The surface this antibody Fv covers is made of short stretches of helix and their adjoining loops, with aromatic side chains set among charged ones. It belongs to an HTH araC/xylS-type domain-containing protein from Bacillales.

Target sequence: MESGAFAAFEQIKSKLENAYMDHHRIEKMAEEYGISASYLRKLFLKYTGMGPKEYHMHIQNQQACRYLTFTDYPVREIAKLCGFYEEYHFSKMFKQLNGVSPTAYRSSQRTGE

Starting Fv: VH: QVQLQESGPGLVKPSETLSLTCTVSGFSVSLAWWHWVRQAPGKGLEWLGVISPSGSTEYNTPFTSRLTISVDTSKNQFSLKLSSVTAADTAVYYCARYDSAEGAHWGQGTLVTVSS VL: EIVLTQSPDFQSVTPKEKVTITCRASQSVGKYLHWYQQKPDQSPKLLIKHATELMSGIPSRFSGSGSGTDFTLTINSLEAEDAATYYCQQSNTVTRTFGQGTKLEIK

Folding the sequences together gives this model.
Amino acid sequence: MESGAFAAFEQIKSKLENAYMDHHRIEKMAEEYGISASYLRKLFLKYTGMGPKEYHMHIQNQQACRYLTFTDYPVREIAKLCGFYEEYHFSKMFKQLNGVSPTAYRSSQRTGE
Amino acid sequence: QVQLQESGPGLVKPSETLSLTCTVSGFSVSLAWWHWVRQAPGKGLEWLGVISPSGSTEYNTPFTSRLTISVDTSKNQFSLKLSSVTAADTAVYYCARYDSAEGAHWGQGTLVTVSS
Amino acid sequence: EIVLTQSPDFQSVTPKEKVTITCRASQSVGKYLHWYQQKPDQSPKLLIKHATELMSGIPSRFSGSGSGTDFTLTINSLEAEDAATYYCQQSNTVTRTFGQGTKLEIK
Repeated sequence: MESGAFAAFEQIKSKLENAYMDHHRIEKMAEEYGISASYLRKLFLKYTGMGPKEYHMHIQNQQACRYLTFTDYPVREIAKLCGFYEEYHFSKMFKQLNGVSPTAYRSSQRTGE
Repeated sequence: QVQLQESGPGLVKPSETLSLTCTVSGFSVSLAWWHWVRQAPGKGLEWLGVISPSGSTEYNTPFTSRLTISVDTSKNQFSLKLSSVTAADTAVYYCARYDSAEGAHWGQGTLVTVSS
Repeated sequence: EIVLTQSPDFQSVTPKEKVTITCRASQSVGKYLHWYQQKPDQSPKLLIKHATELMSGIPSRFSGSGSGTDFTLTINSLEAEDAATYYCQQSNTVTRTFGQGTKLEIK
């Protein structure tokens, strides 16, 4: 029944969105909600255009951009708020997704000069 | 050192737009994150929104359709407009600067009453 | 949205007694929990930032503890001037939220 699998997908997606700062073992989450990891990935691709790990990282990145824009928090604090133990790993992920470092991203937000 | 002062009409009619200005002294308005907070009589504190140095805004969810926060760099001020007010919008309105290193700086607050 | 629930809502206290106010967050806010004191007709005054950091000029009888979801403000020996309403506030998210407040009155 696709309705039960869709409910599991929605619950997992909501958890990645609301608990973006937590470490998530996608295969274990799929098992806990009674759905195969491969079928979960199919549902994520269909409804979000990306796999569940990529989706989690996408949410972390969205939140990072919000902190960089709307707070004066140091990058190391934003890394922790987004679920990264070390600033280096956060900055690497951020640069991969945005093309610039967190510091450069914040500077570009101030003036456009 | 940083001082904030709210100003604006103390009385606003229902359905009209509440408009307040915060004048900033001792610091450039273009260099910080500026907040509005309100407190209905006898009630708790309610965060309304923030404006960034780039002019980007983030509003508390119940206010996203009615609230506008803006900056006037020539006067070193930032402002609040709240449209379609009702009696529920009667409150003391505070402007504030939150600084993660130094803490919070608040204006003295201004009471706005929404009444016919 | 992160909801902060304070306890108690109200407390009548005798000078020199120890007062404890709690704040519980609906989800973890890490260290990003702050305490304010507000007296009638005044703006809020920051007492403690980041759960435990006492602000300059605040009497040492005030202290804060906790992290994550459970936080406590303690006034070790209450003075008459401490009669006020106390609020916790979180800044873990861009959207700030406040607890409902705890009013302390002198017996």

All structures and binding changes here are computed predictions, not measurements. Numbering runs sequentially along each chain and follows no antibody scheme. Each design is built on and compared with the template, meaning the best design so far.

We begin with heavy-chain T57F, and predicted affinity falls sharply. Heavy-chain Thr57 only grazes target Phe70, and with phenylalanine there the Fv has no reliable placement. The larger ring may disturb CDR-H2, but the original contact is too slight to explain the loss.

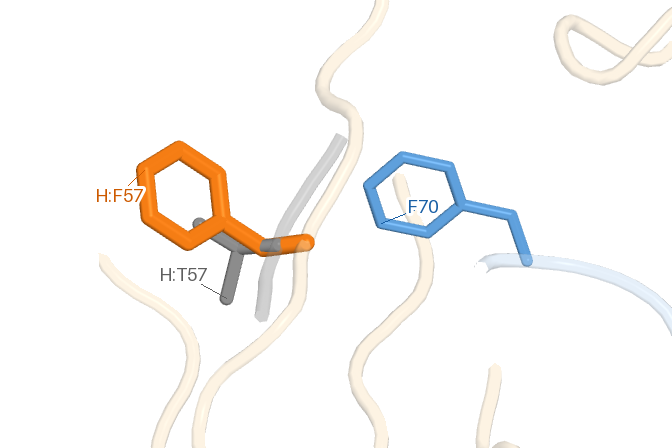
Heavy-chain T57F laid onto the template's pose near target Phe70, with the old side chain gray, the new one orange and target residues blue. Throughout, dashed lines are the polar contacts of just the one model drawn; the text follows the consensus of the predictions, so the two can differ.

Heavy-chain T57N + light-chain Y32K: a far worse predicted binder. Light-chain Tyr32 lies against target Tyr73 and Leu81 and hydrogen-bonds to Glu77. Lysine could complement that glutamate but lacks a flat packing face. No dependable pose emerges, and either substitution could be responsible.

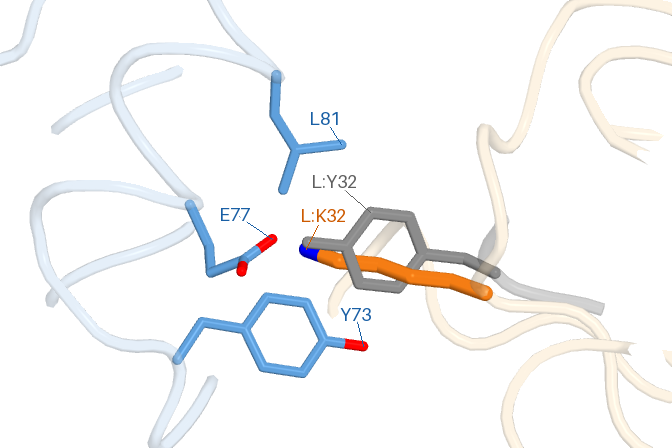
Light-chain Y32K laid onto the template's pose, with target Tyr73, Glu77 and Leu81.

My read on heavy-chain L31R is a large gain in predicted affinity. Leucine and arginine alike only brush target Arg110, so the contacts do not explain it. A polar side chain may simply suit this edge of the interface better. This design becomes the template.

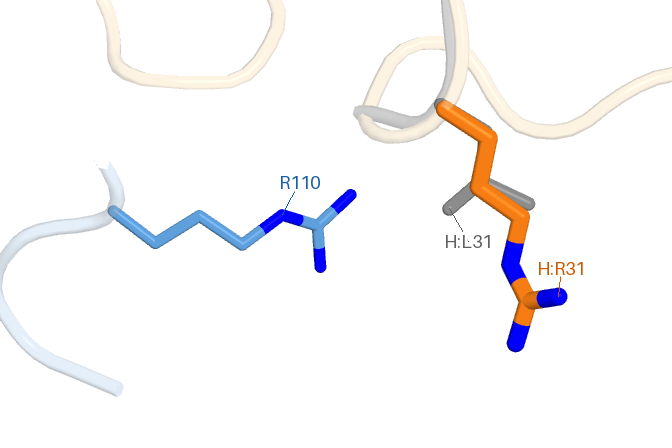
Heavy-chain L31R beside target Arg110.

With heavy-chain E58P, computed affinity worsens greatly. Heavy-chain Glu58 forms a salt bridge with target Arg66 and rests against Phe70. Proline has no charge to offer and restricts the backbone, either of which could explain why no convincing complex is found.

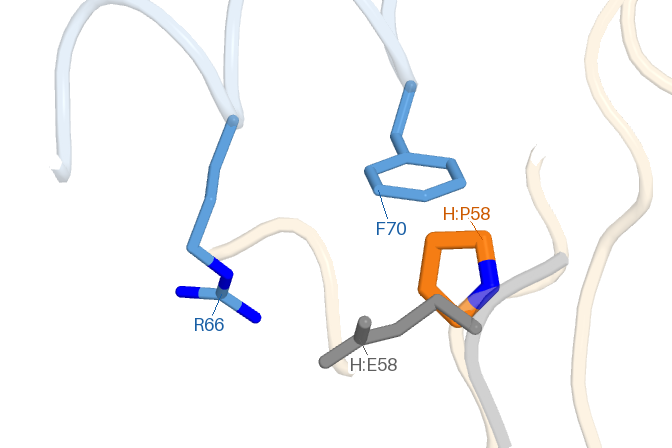
Heavy-chain E58P laid onto the template's pose, with target Arg66 and Phe70.

Heavy-chain S54V + light-chain R96Y: a much weaker binder in the prediction. Heavy-chain Ser54 sits against target Gln109, while light-chain Arg96 makes only glancing contact with target Tyr73 in this template. One substitution removes a hydroxyl and the other a charge. The pose becomes uncertain, and their effects cannot be separated.

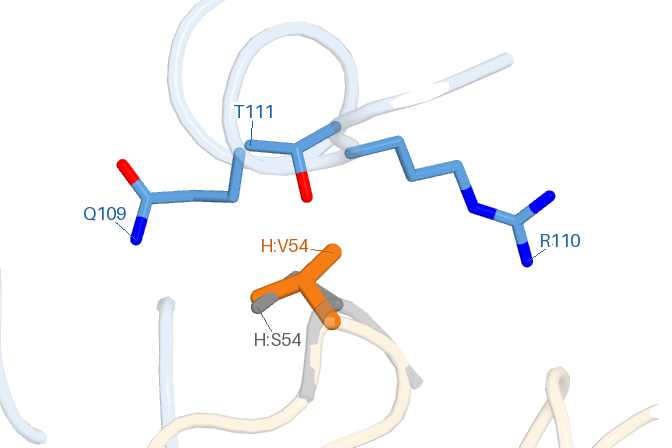
Heavy-chain S54V laid onto the template's pose, with target Gln109, Arg110 and Thr111.

Heavy-chain W33N reads as a loss in expected affinity. The tryptophan hydrogen-bonds to the backbone of target Thr69 and covers Phe70, Thr71 and Asp72. Asparagine reaches only Phe70, touching it and bonding to its backbone. Heavy-chain Ser52 picks up contact with target Phe70, but heavy-chain Ser100 loses its hold on target Asp72 and Tyr73, so part of the cost may arise in CDR-H3.

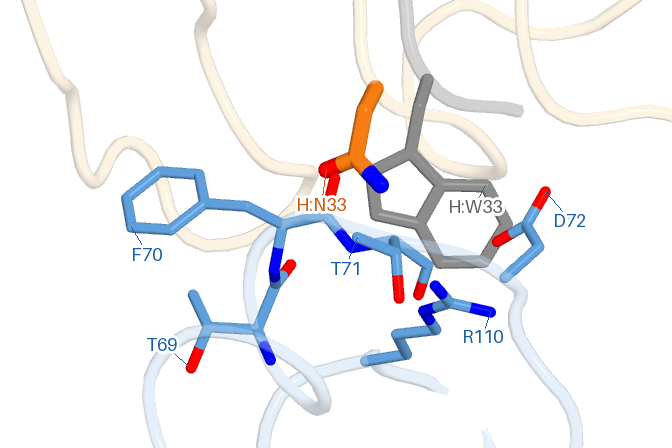
Heavy-chain W33N with target Thr69, Phe70, Thr71 and Asp72.

Next is light-chain V94D, and modelled affinity drops steeply. The valine nestles against target Arg66 and Phe70. Aspartate might seem a partner for the arginine, yet the variant finds no trustworthy pose. A plausible reason is the cost of stripping water from a carboxylate beside a phenyl ring.

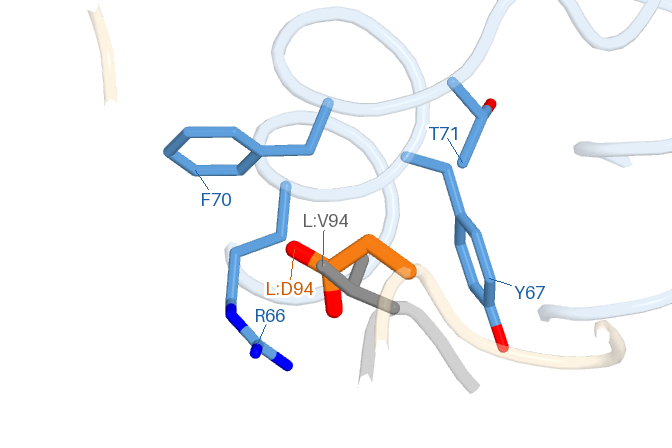
Light-chain V94D laid onto the template's pose, with target Arg66, Tyr67 and Phe70.

Heavy-chain V50W + E58M: a far poorer predicted binder. Both original side chains touch target Phe70, and the glutamate also pairs with target Arg66. Tryptophan may overfill the space around the ring, while methionine cannot form the salt bridge. With no settled pose, both explanations stay open.

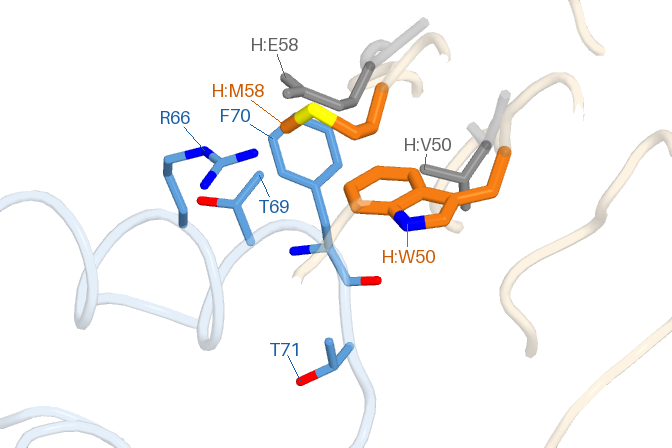
Heavy-chain V50W + E58M laid onto the template's pose, with target Arg66 and Phe70.

For heavy-chain W33T + light-chain N92V, there is probably no real difference in predicted binding. The threonine, like asparagine earlier, engages only target Phe70. The light-chain hydrogen bond to target Tyr67 survives, as it uses the binder's backbone.

Elsewhere, heavy-chain Ser100 trades its hydrogen bonds to target Asp72 for packing, heavy-chain Arg97 gains a salt bridge to that aspartate, and the like charge of heavy-chain Asp99 is no longer close to it. The heavy-chain Arg31 backbone also bonds to target Arg110. Gains may offset losses, and the template stays.

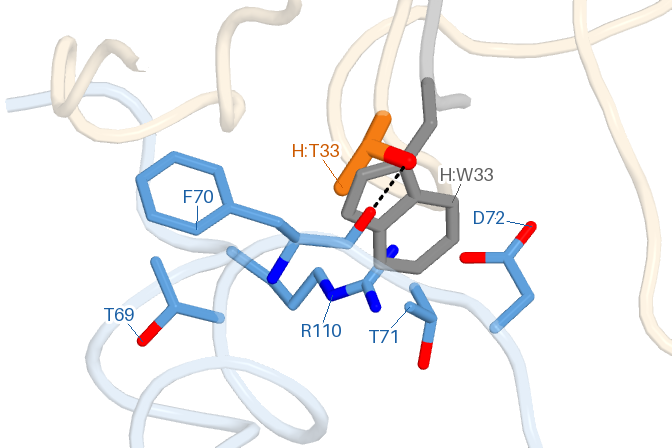
Heavy-chain W33T with target Thr69, Phe70, Thr71 and Asp72.

With heavy-chain Y98F + E102T, predicted affinity improves. Either ring at heavy-chain position 98 scarcely reaches target Asp72, and position 102 has no lasting target contact before or after. Direct contacts therefore offer no explanation, although removing a negative charge from a loop facing acidic residues might help. Both substitutions enter the template.

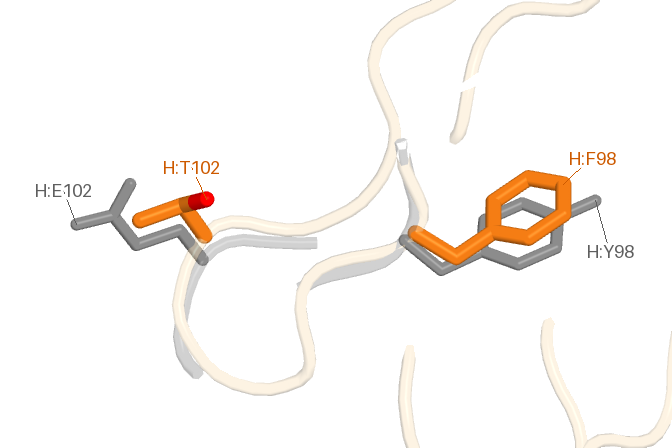
Heavy-chain Y98F + E102T, with no target residue near enough to draw.

Heavy-chain S56Q + D99T: a much worse binder by computation. Heavy-chain Ser56 lies against target Phe70, and heavy-chain Asp99 sits near target Asp72. Relieving that repulsion looks attractive, but the pair yields no reliable complex. Glutamine may crowd the ring, or the aspartate may support its own loop's shape.

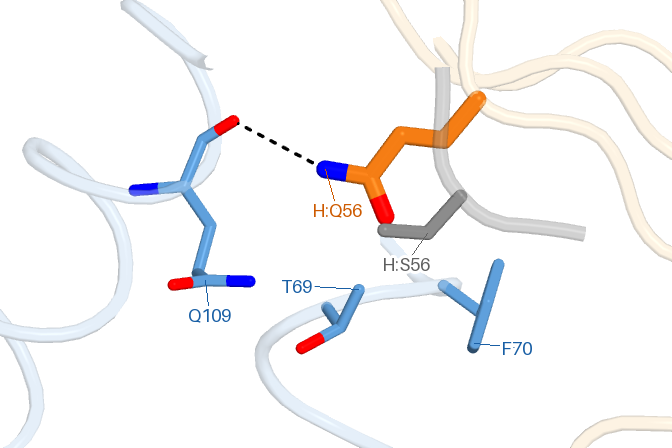
Heavy-chain S56Q with target Thr69, Phe70 and Gln109.

I read heavy-chain W33P + S100H as a gain in predicted affinity. Proline keeps contact with target Phe70 and Thr71 but gives up Asp72 and the hydrogen bond to Thr69. Histidine retains the serine's backbone bond to target Asp72 and its contact with Tyr73. It loses the side-chain bond to Asp72, but now lies against Asp72 and Pro74 and hydrogen-bonds to Glu77.

Nearby, heavy-chain Ser30 meets target Thr111, the heavy-chain Arg31 backbone bonds to target Arg110, and heavy-chain Ser52 shifts from target Thr69 to Phe70. Histidine's longer reach and a reseated CDR-H1 could both contribute, though neither is tested alone. The pair is carried forward.

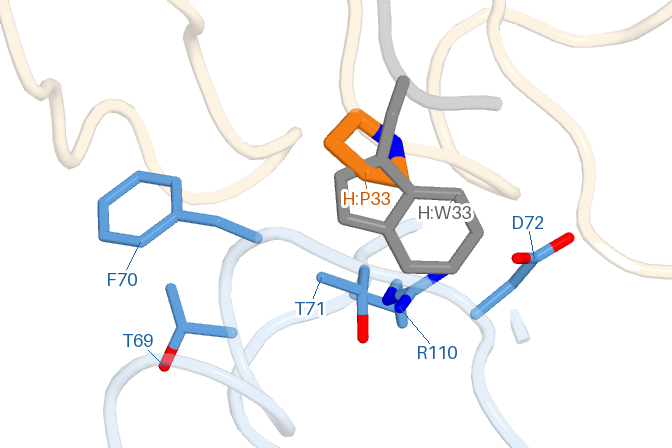
Heavy-chain W33P with target Thr69, Phe70, Thr71, Asp72 and Arg110.

With heavy-chain S30Q, modelled affinity is maintained. Glutamine keeps the serine's contact with target Thr111 and adds a hydrogen bond to it, while heavy-chain His100 stops packing against target Asp72. A bond at the rim competes with water and may be worth little. The template keeps serine.

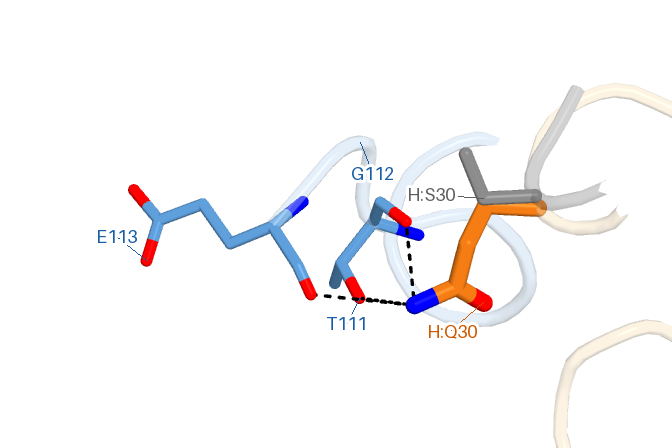
Heavy-chain S30Q with target Thr111, Gly112 and Glu113.

Heavy-chain E58Y: a far weaker predicted binder. Tyrosine still touches target Arg66 and Phe70, but the salt bridge is gone. This single substitution suggests that packing cannot replace the charge, which fits the losses in the designs carrying proline or methionine here.

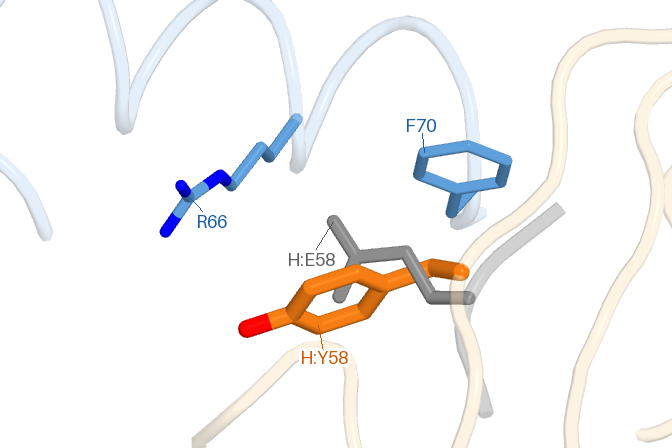
Heavy-chain E58Y with target Arg66 and Phe70.

Heavy-chain E58Y + light-chain R96G reads as a large loss in expected affinity. The Fv adopts a different pose, with the tyrosine against target Tyr73 instead of Arg66 and Phe70. Glycine loses the light-chain arginine's faint contacts with target Thr71 and Tyr73. Whatever room it opens does not rescue the tyrosine.

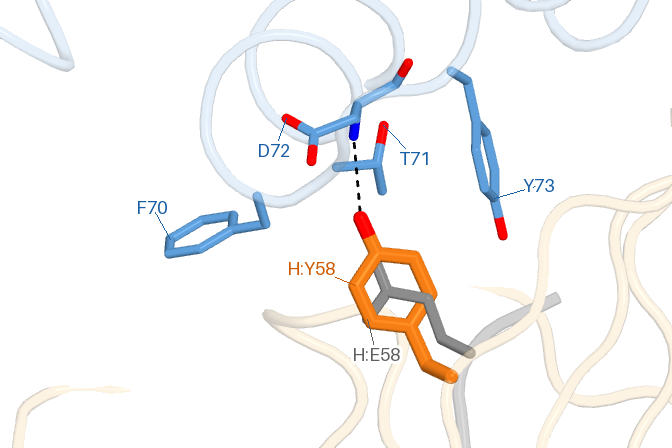
Heavy-chain E58Y with the template laid onto the new pose, near target Phe70, Thr71, Asp72 and Tyr73.

For heavy-chain S52Q + H100T, computed affinity is greatly reduced. Heavy-chain Ser52 borders target Phe70, where glutamine may not fit. Threonine is probably too short to span target Asp72, Tyr73, Pro74 and Glu77 as histidine does. The variant cannot be placed with confidence, so both ideas remain inferences.

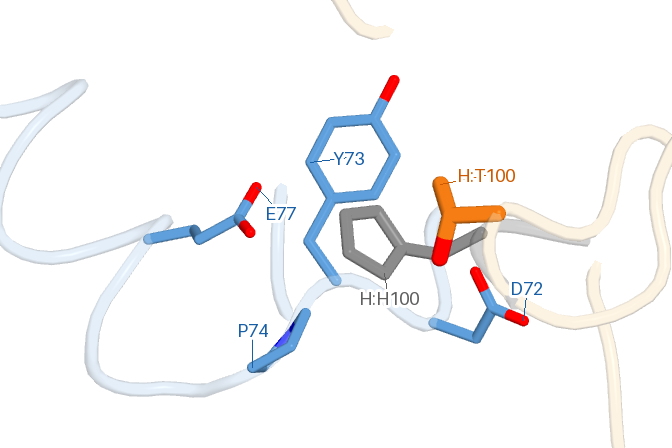
Heavy-chain H100T laid onto the template's pose, with target Asp72, Tyr73, Pro74 and Glu77.

Heavy-chain P53L + light-chain Y32F: a worse binder as modelled. Leucine keeps the proline's contact with target Arg110, and its backbone gains hydrogen bonds to Thr111. Phenylalanine lies against target Tyr73, Glu77 and Leu81 but has no hydroxyl to bond to the glutamate.

Heavy-chain Ser52 regains target Thr69, while heavy-chain Ser30, Arg31 and His100 lose contacts with target Thr111, Arg110 and Asp72, respectively. The missing hydroxyl or these shifts could outweigh the new bonds.

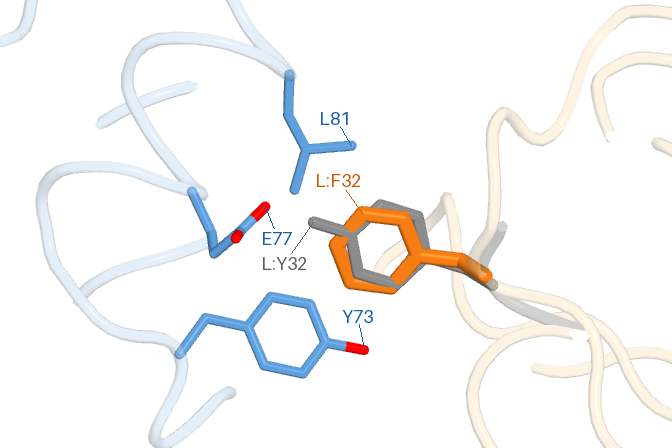
Light-chain Y32F with target Tyr73, Glu77 and Leu81.

My read on heavy-chain S52V + F98N is a steep loss in predicted affinity. Valine touches target Thr69 as well as Phe70, while asparagine loses the ring's slight contact with target Asp72. Heavy-chain Pro33 now meets target Arg110, but heavy-chain Ser30 leaves target Thr111. Heavy-chain His100 loses its backbone bond and packing with target Asp72, which acidic heavy-chain Asp99 now presses against. This suggests an unfavorable rearrangement of CDR-H3, though either substitution could cause it.

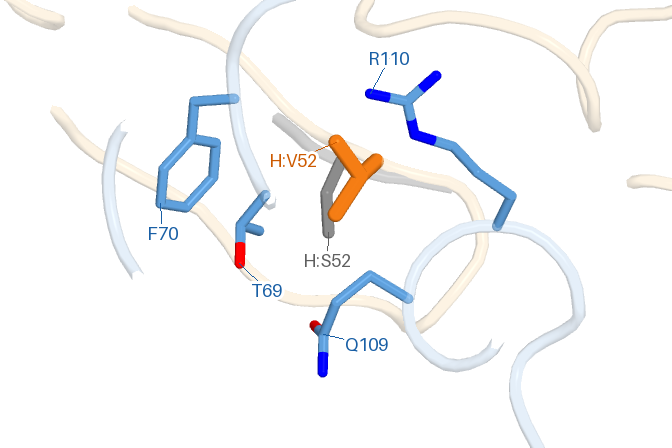
Heavy-chain S52V with target Thr69, Phe70, Gln109 and Arg110.

The best design overall carries heavy-chain L31R + W33P + Y98F + S100H + E102T with an unchanged light chain. Its modelled interface is confident, and it is predicted to bind far better than the start.

Final Fv: VH: QVQLQESGPGLVKPSETLSLTCTVSGFSVSRAPWHWVRQAPGKGLEWLGVISPSGSTEYNTPFTSRLTISVDTSKNQFSLKLSSVTAADTAVYYCARFDHATGAHWGQGTLVTVSS VL: EIVLTQSPDFQSVTPKEKVTITCRASQSVGKYLHWYQQKPDQSPKLLIKHATELMSGIPSRFSGSGSGTDFTLTINSLEAEDAATYYCQQSNTVTRTFGQGTKLEIK

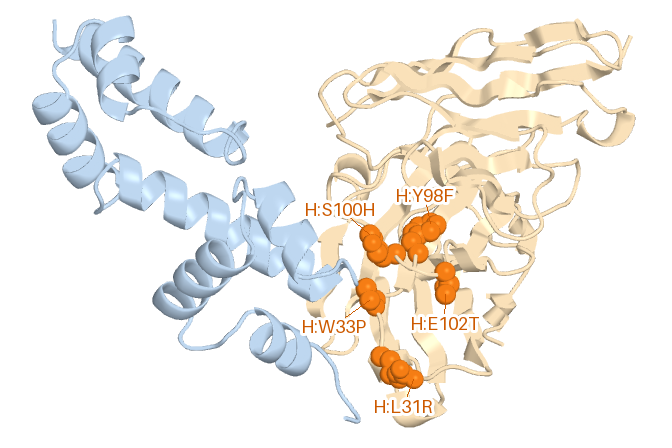
The whole final complex, with the target pale blue, the binder pale orange and side chains that differ from the start as orange spheres.

The predictions favor a binder that surrounds target Phe70 with compact side chains: heavy-chain Pro33, Val50, Ser52 and Ser56, and light-chain Val94. Beside them, heavy-chain position 58 should stay acidic to pair with target Arg66. Heavy-chain position 33 depends on context, since asparagine alone does worse than tryptophan, while threonine and proline are tolerated alongside other substitutions.

Along target Asp72, Tyr73 and Glu77, the predictions favor rings that both pack and hydrogen-bond, namely heavy-chain His100 and light-chain Tyr32. Light-chain Lys31 adds a salt bridge to target Glu77, and light-chain Ser91 bonds to target Tyr73. At the margins, heavy-chain Pro53 and Ser54 meet target Arg110 and Gln109, and heavy-chain Arg31 and the Phe98 and Thr102 pair are preferred for reasons the contacts leave unclear.

The clearest things to avoid are a neutral residue at heavy-chain position 58, an acid at light-chain position 94 and a bulky ring at heavy-chain position 57. Enlarging heavy-chain positions 50, 52 or 56 also looks unfavorable, though that evidence comes only from paired substitutions.